Interface chemistry of a nanobody against a Bacillota beta helix protein

A tyrosine on a target strand, with hydrophobic side chains on one hand and basic ones on the other, was the most distinctive residue of the site. The target was a right-handed beta helix domain-containing protein from Bacillota, possibly a single domain of it, and the binder was a nanobody.

Target sequence: MAVINVTPQMDITALIASNNVNEGDILLLEEGIYFQAVNVSKNYIRIIAKGPGVILYGKGTLSAAFTLSDVTGVAIEGIKIRHYSNNGILIESGSGNRIIDNKINNMISDGIAVVSSSGNLVWKK

Starting nanobody: QVQLVESGGGLVQAGGSLRLSCAASGSNGRFLLSGWYRQAPGKQRELVAAITRDGRIHYADSVKGRFTLSRDNAKNTVYLQMNSLKPEDTAVYYCNVDNGDEYWGQGTQVTVSS

In silico complex, binder last:
């Protein structure tokens, strides 16, 4: 298990897919604004905000801040998510993912969608 | 608690200009994001322009080259200079700021007549 510091300039989707990130690793997001739609492609990755100023910003054009497709045991914790056109967090297939203590403000819709998936924990406090 | 006061809206002929202002109070002005959205009748609210604390600015394609977002940190105020206005720019314009908590203004009407 490694803790990897992530800055807004780093491509999180590519980082997760790389051989620098292994299952069980923690991505610790530094404060700042991330203009990204993140696809999580590995199981057991924890993506955690380092502080209250971690914002993923969709600018009204990006579809979802996080898409969890066919993954298990992924955690998304303590992140502010703003103005994605569809979802803040989309879970498609997979199981056992944990969505904890995020603050999602989309302009139109609710922030979390779960499609063809079960056994996920969502705790918005 | 952050309070936002928008001003500068109104009626203008096509080709004209307006400058919108959004003054924030009740905070130290450490906004991570500041900007403007707009909503025309019967349409969804859309991003017009946003500026990050470190100065990165994004404009909607429909306003690039005509609108300029700027910021006066001493006054805790953001400005939207709107030039070459078109009837399609008619909307309620909303100020939006975020310091980890999100805040919206009440909106100011901009009407562009042909």
């Amino acid at each position: 298990m490694a803790v990897i510091n992530v800055t807004p300039q780093m491509d999180i989707t590519a980082l997760i897919a790389s051989n620098n990130v292994n299952e069980g690793d923690i991505l610790l997001l530094e404060e700042g604004i991330y203009f990204q739609a993140v696809n999580v492609s590995k199981n057991y990755i924890r993506i955690i905000a380092k502080g209250p100023g971690v914002i993923l910003y969709g600018k009204g054009t990006l579809s979802a801040a996080f898409t969890l497709s066919d993954v298990t045991g992924v955690a998304i914790e303590g992140i502010k998510i703003r103005h994605y056109s569809n979802n803040g967090i989309l879970i498609e297939s997979g199981s056992g993912n944990r969505i904890i203590d995020n603050k999602i403000n989309n302009m139109i819709s609710d922030g979390i969608a779960v499609v063809s998936s079960s056994g996920n924990l969502v705790w918005k406090k | 608690q952050v309070q936002l006061v928008e001003s500068g809206g109104g009626l203008v002929q096509a080709g004209g200009s307006l400058r919108l202002s959004c003054a924030a109070s009740g905070s130290n002005g450490r906004f991570l994001l500041s900007g403007w959205y707009r909503q025309a009748p019967g349409k969804q609210r859309e991003l017009v322009a946003a500026i990050t604390r470190d100065g990165r600015i994004h404009y909607a394609d429909s306003v690039k080259g005509r609108f300029t977002l700027s910021r006066d940190n001493a006054k805790n105020t953001v400005y939207l200079q709107m030039n070459s206005l078109k009837p399609e720019d008619t909307a309620v314009y909303y100020c939006n700021v975020d310091n980890g908590d999100e805040y919206w203004g009440q909106g100011t009407q901009v009407t562009v007549s042909s």

All structures and outcomes were computed, and no assay judged any candidate. Residues are numbered sequentially along each chain, without antibody conventions.

Initially, that tyrosine, target Tyr57, lay against binder Leu33 and Ala50 and hydrogen-bonded to binder Tyr37. The nanobody's CDR1 and CDR2 loops covered target Ile33, Phe35 and Ile55, while CDR3 met target Arg82 and His83.

(1) The first candidate carried L32M in CDR1, where the leucine rested on target Gly53 and Ile55. It was predicted to bind about as before and was not kept. Methionine retained those contacts and reached target Ile33, suggesting that another sizeable hydrophobic side chain could serve here.

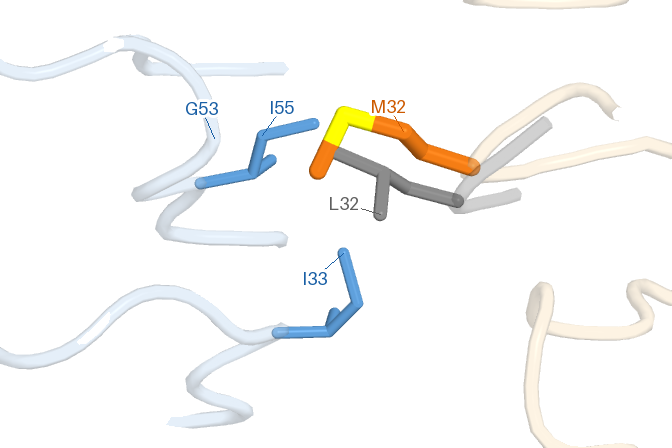
L32M beside target Ile33, Gly53 and Ile55, with the old side chain gray, the new one orange and target residues blue. Each close-up shows one of several predicted models, with close polar atoms joined by dashes; the text goes by what most predictions agree on, which may be fewer bonds.

(2) N96R and D101G changed CDR3, where Asn96 grazed target His83 and Asp101 formed a salt bridge with target Lys103. With both, the modelled grip was far worse, and the pair was dropped. No reliable pose emerged. Adding a bulky cation and removing an acid may have suited this basic region poorly, but neither edit was isolated.

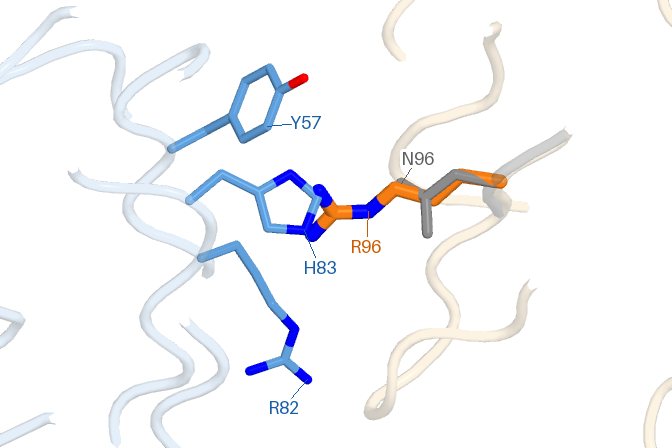
N96R, laid onto the earlier design's pose, with target Tyr57, Arg82 and His83.

(3) D98E lengthened a CDR3 acid that touched target Ile55 and paired with target Arg82. Given this edit, binding was expected to improve, and the candidate became the best design so far. Glutamate kept both contacts. Binder Leu33 gained target Phe35 and binder Asp54 hydrogen-bonded to target Gln9, while binder Leu32 left target Ile55. The extra reach perhaps let the nanobody settle differently while preserving the salt bridge.

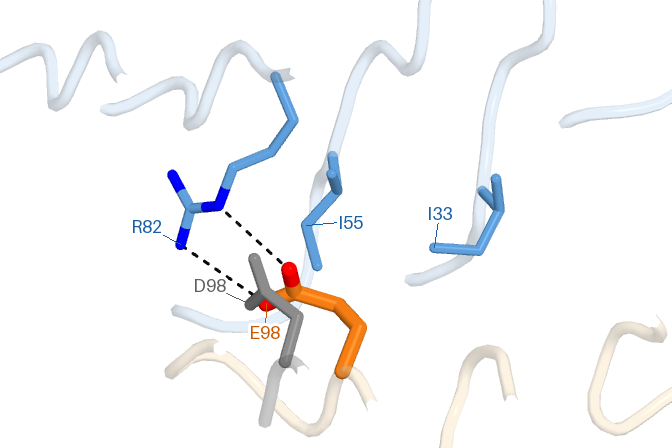
D98E with target Ile33, Ile55 and Arg82.

(4) H58W replaced a CDR2 histidine lying against target Lys59, and G100A a CDR3 glycine whose backbone hydrogen-bonded to target Lys80 and Arg82. Predicted binding showed a large loss relative to the best design so far, and both were discarded. The nanobody could not be placed with confidence, and added bulk at either position might have been responsible.

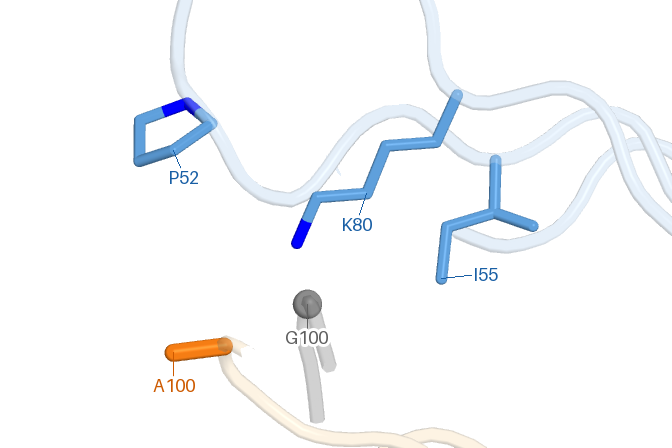
G100A with target Pro52, Ile55 and Lys80.

(5) L33E and D54Y altered the CDR1 leucine covering target Ile33, Phe35 and Tyr57 and the CDR2 aspartate bonded to target Gln9. The candidate was predicted to bind far less readily and was set aside. Its pose was uncertain. Burying a carboxylate in a hydrophobic patch was a plausible cost, although losing the aspartate could also have mattered.

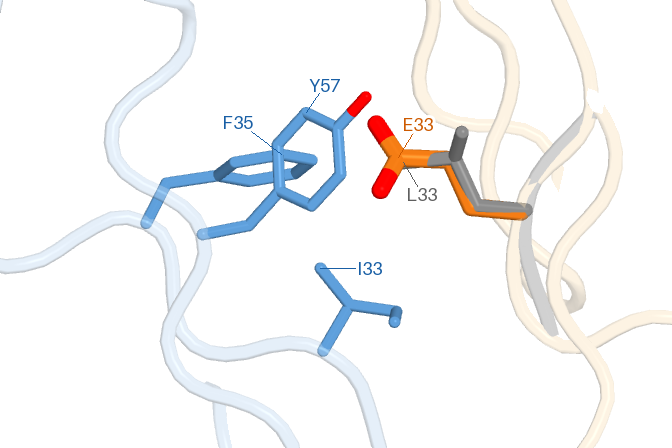
L33E, superimposed on the earlier design's pose, with target Ile33, Phe35 and Tyr57.

(6) L33T changed only that leucine, over target Ile33, Phe35 and Tyr57. With threonine, the computed grip was far worse, so leucine stayed. No dependable contacts could be assigned, but a short, polar side chain probably could not cover the patch.

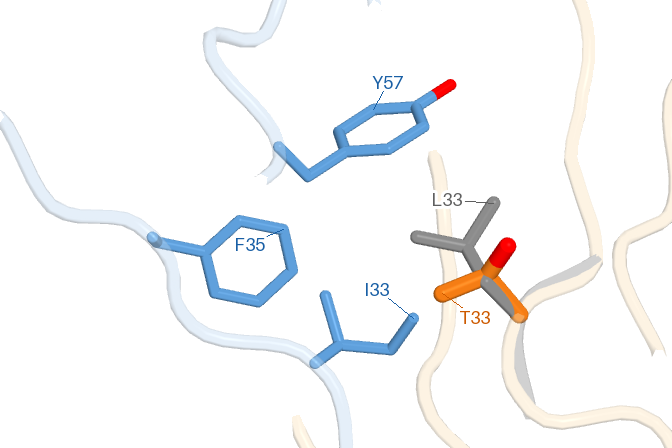
L33T, laid onto the earlier design's pose, with target Ile33, Phe35 and Tyr57.

(7) L33P replaced the same leucine on the same hydrophobic patch. Given proline, expected binding was greatly diminished, and the edit was rejected. The pose was again unresolved. Proline may have distorted the backbone, and, like glutamate and threonine, it lacked leucine's projecting hydrocarbon end.

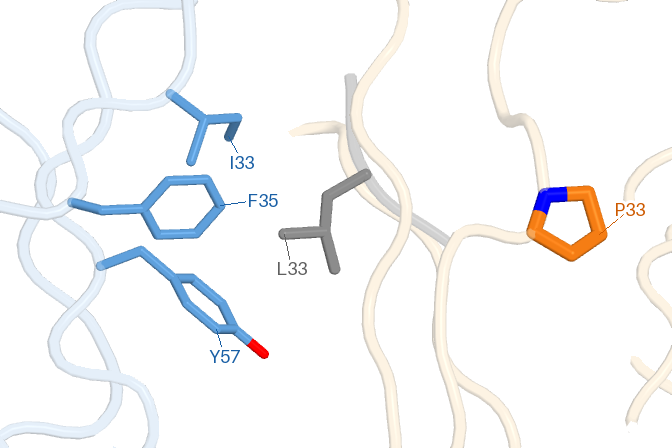
L33P, overlaid on the earlier design's pose, with target Ile33, Phe35 and Tyr57.

(8) N28I and S34M changed CDR1 residues that had no persistent contact with the target. The result was a gain in predicted binding, making this the best design so far. Neither new side chain engaged the target consistently, so the contacts did not explain the gain, and neither edit could be credited alone.

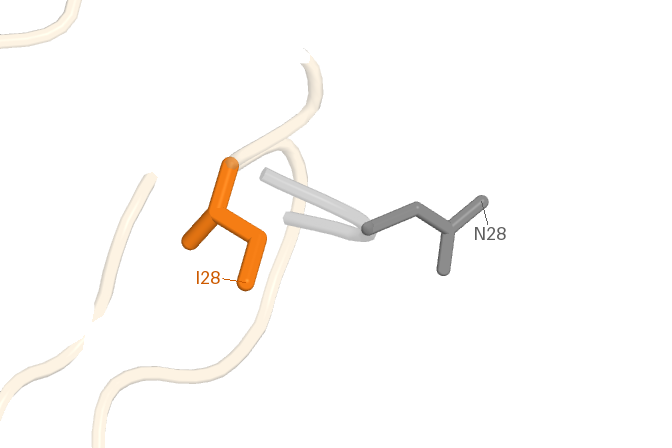
N28I, with the old binder laid onto the new pose and no target residue near enough to draw.

(9) E102D shortened a CDR3 glutamate that lay against target His83 and hydrogen-bonded to it and to target Asn106. The nanobody was now predicted to bind far less readily, and glutamate was retained. Aspartate kept only the bond to Asn106. Since the charge was unchanged, reaching His83 was probably what mattered.

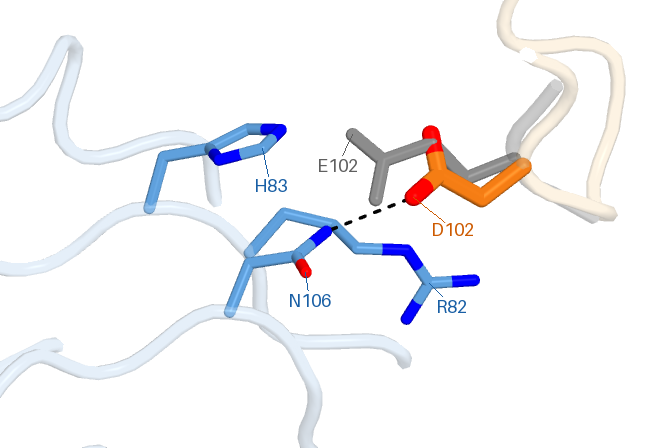
E102D with target Arg82, His83 and Asn106.

(10) R30K replaced a CDR1 arginine salt-bridged to target Glu31, and R56Y a CDR2 arginine hydrogen-bonded to the backbone of target Ile33. With these edits, the modelled grip was far worse, and neither was kept. Lys30 found no stable partner, and Tyr56 rested on target Phe35 instead. Hydrogen bonds from binder Asp54, Gly100 and Glu102 to target Gln9, Arg82 and Asn106, respectively, also disappeared. One or both arginines may have helped align the wider interface.

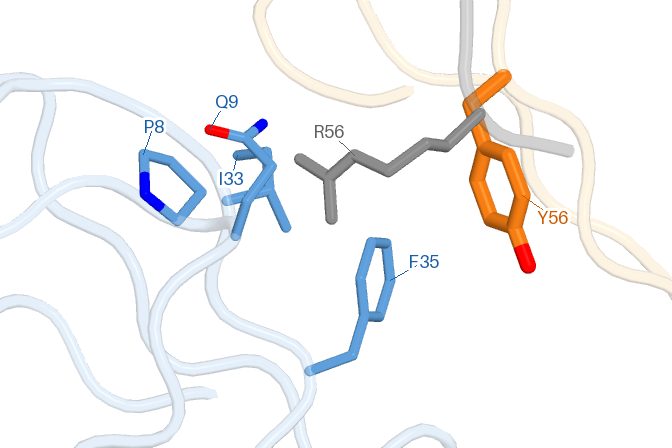
R56Y with target Pro8, Gln9, Ile33 and Phe35.

(11) L32P and D101S altered a leucine then lying on target Ile33, Gly53 and Ile55 and an aspartate that by now only brushed target Arg82. Given both, expected binding was sharply diminished, and they were dropped. No trustworthy pose was obtained. Disrupted leucine packing seemed the likelier cause, though the edits were not separated.

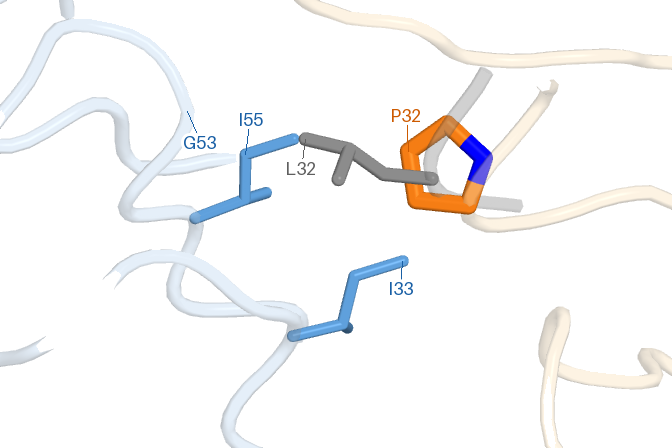
L32P with target Ile33, Gly53 and Ile55.

(12) G100A, now alone, added a methyl group where the binder backbone bonded to target Lys80 and Arg82. The result was a large loss in computed binding, and glycine stayed. The complex had no well-defined arrangement, perhaps because the loop needed glycine's small size or unusual backbone angles. This edit could have sufficed to explain candidate 4, leaving the effect of H58W unknown.

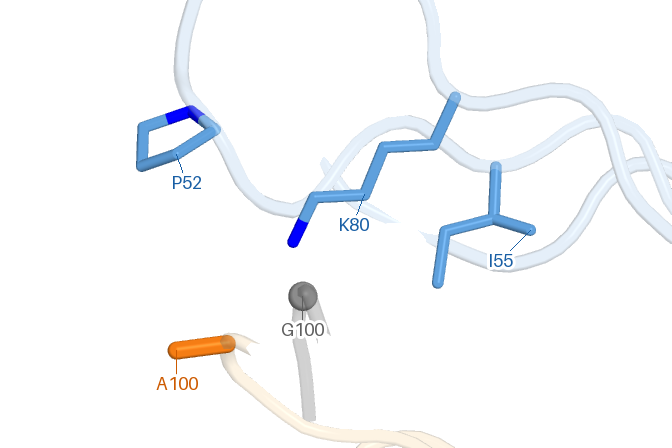
G100A beside target Pro52, Ile55 and Lys80.

(13) G100Q placed a longer, polar side chain at the same backbone contact with target Lys80 and Arg82. The candidate was predicted to bind far less readily and was discarded. Its placement was uncertain, but together with alanine it suggested that this position tolerated side chains poorly.

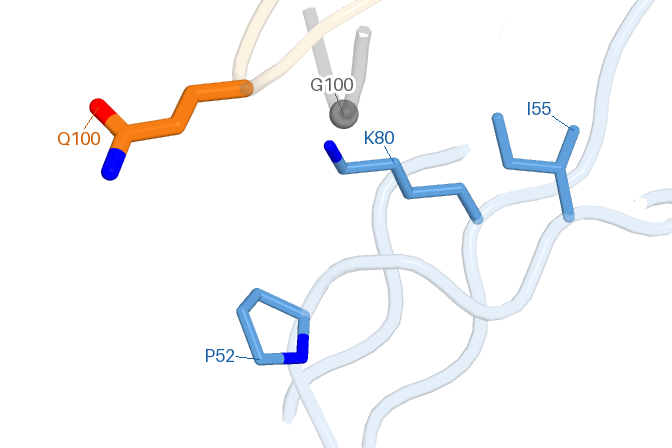
G100Q with target Pro52, Ile55 and Lys80.

(14) F31I changed a CDR1 phenylalanine without lasting target contact, and N96S a CDR3 asparagine then hydrogen-bonded to target Tyr57. With the pair, the modelled grip was better, and this became the best design so far. Ile31 made no regular contact and Ser96 only skimmed Tyr57. The contacts therefore left the gain unexplained, and each edit's share was unknown.

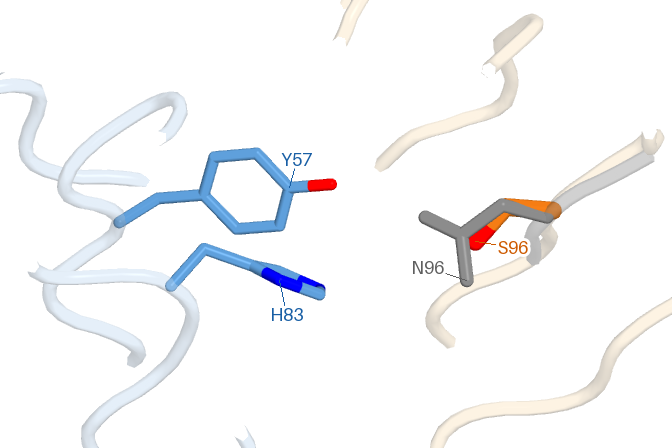
N96S with target Tyr57 and His83.

(15) E98W replaced the CDR3 glutamate that touched target Ile55 and paired with target Arg82. Given tryptophan, expected binding was much diminished, and glutamate remained. No reliable pose was found. The large neutral ring could not supply the salt bridge that both acids had made, and it may also have crowded the site.

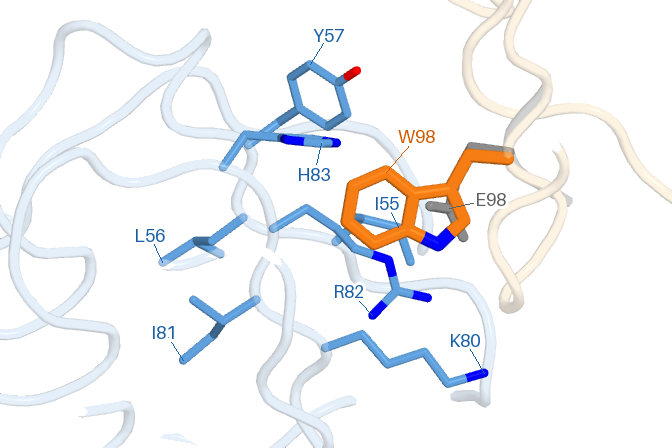
E98W, laid onto the earlier design's pose, with target residues including Ile55, Tyr57, Lys80 and Arg82.

(16) L32A trimmed the CDR1 leucine spanning target Ile33, Gly53 and Ile55. Predicted binding showed a large loss against the best design so far, and the edit was rejected. Alanine scarcely reached the isoleucines, and binder Gly100 lost its bond to target Lys80, although binder His58 gained target Phe35. As methionine had been tolerated, hydrophobic bulk appeared to be the requirement.

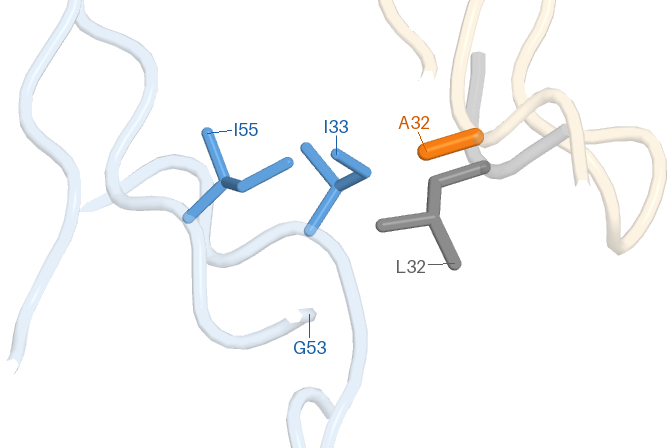
L32A with target Ile33, Gly53 and Ile55.

Candidate 14 was the best overall, carrying N28I, F31I, S34M, N96S and D98E. It had a confidently modelled interface and was predicted to bind far better than the starting nanobody.

Final sequence: QVQLVESGGGLVQAGGSLRLSCAASGSIGRILLMGWYRQAPGKQRELVAAITRDGRIHYADSVKGRFTLSRDNAKNTVYLQMNSLKPEDTAVYYCSVENGDEYWGQGTQVTVSS

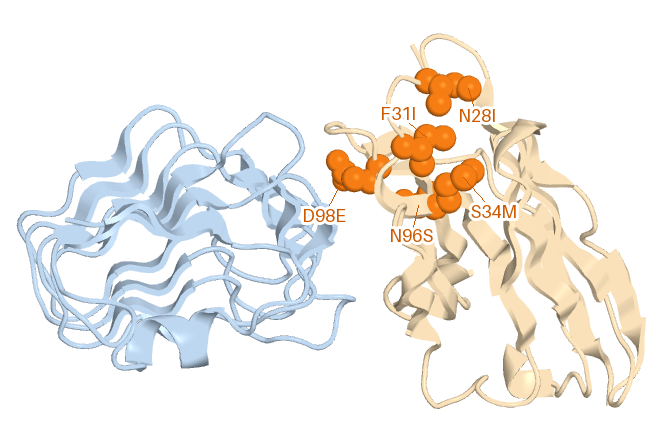
The whole final complex, with the target pale blue, the binder pale orange and side chains that differ from the start as orange spheres.

The predictions favored a binder that covered target Ile33, Phe35, Ile55 and Tyr57 with sizeable hydrophobic side chains: leucine or methionine at binder position 32, and leucine at 33. In CDR3 they favored an acid at 98, preferably glutamate, for target Arg82, glycine at 100 for backbone bonds to target Lys80 and Arg82, and glutamate at 102 to reach target His83 and Asn106. They also supported keeping binder Arg30 and Arg56, although these were edited only together. Framework Tyr37, Leu47 and Trp104 contributed contacts but were never varied, and the favored pairs at binder positions 28 and 34, and 31 and 96, had no evident contact explanation. The changes to avoid, on these predictions, were small, polar or proline residues over the hydrophobic patch, a bulky neutral residue at 98, a side chain at 100 and a shorter acid at 102.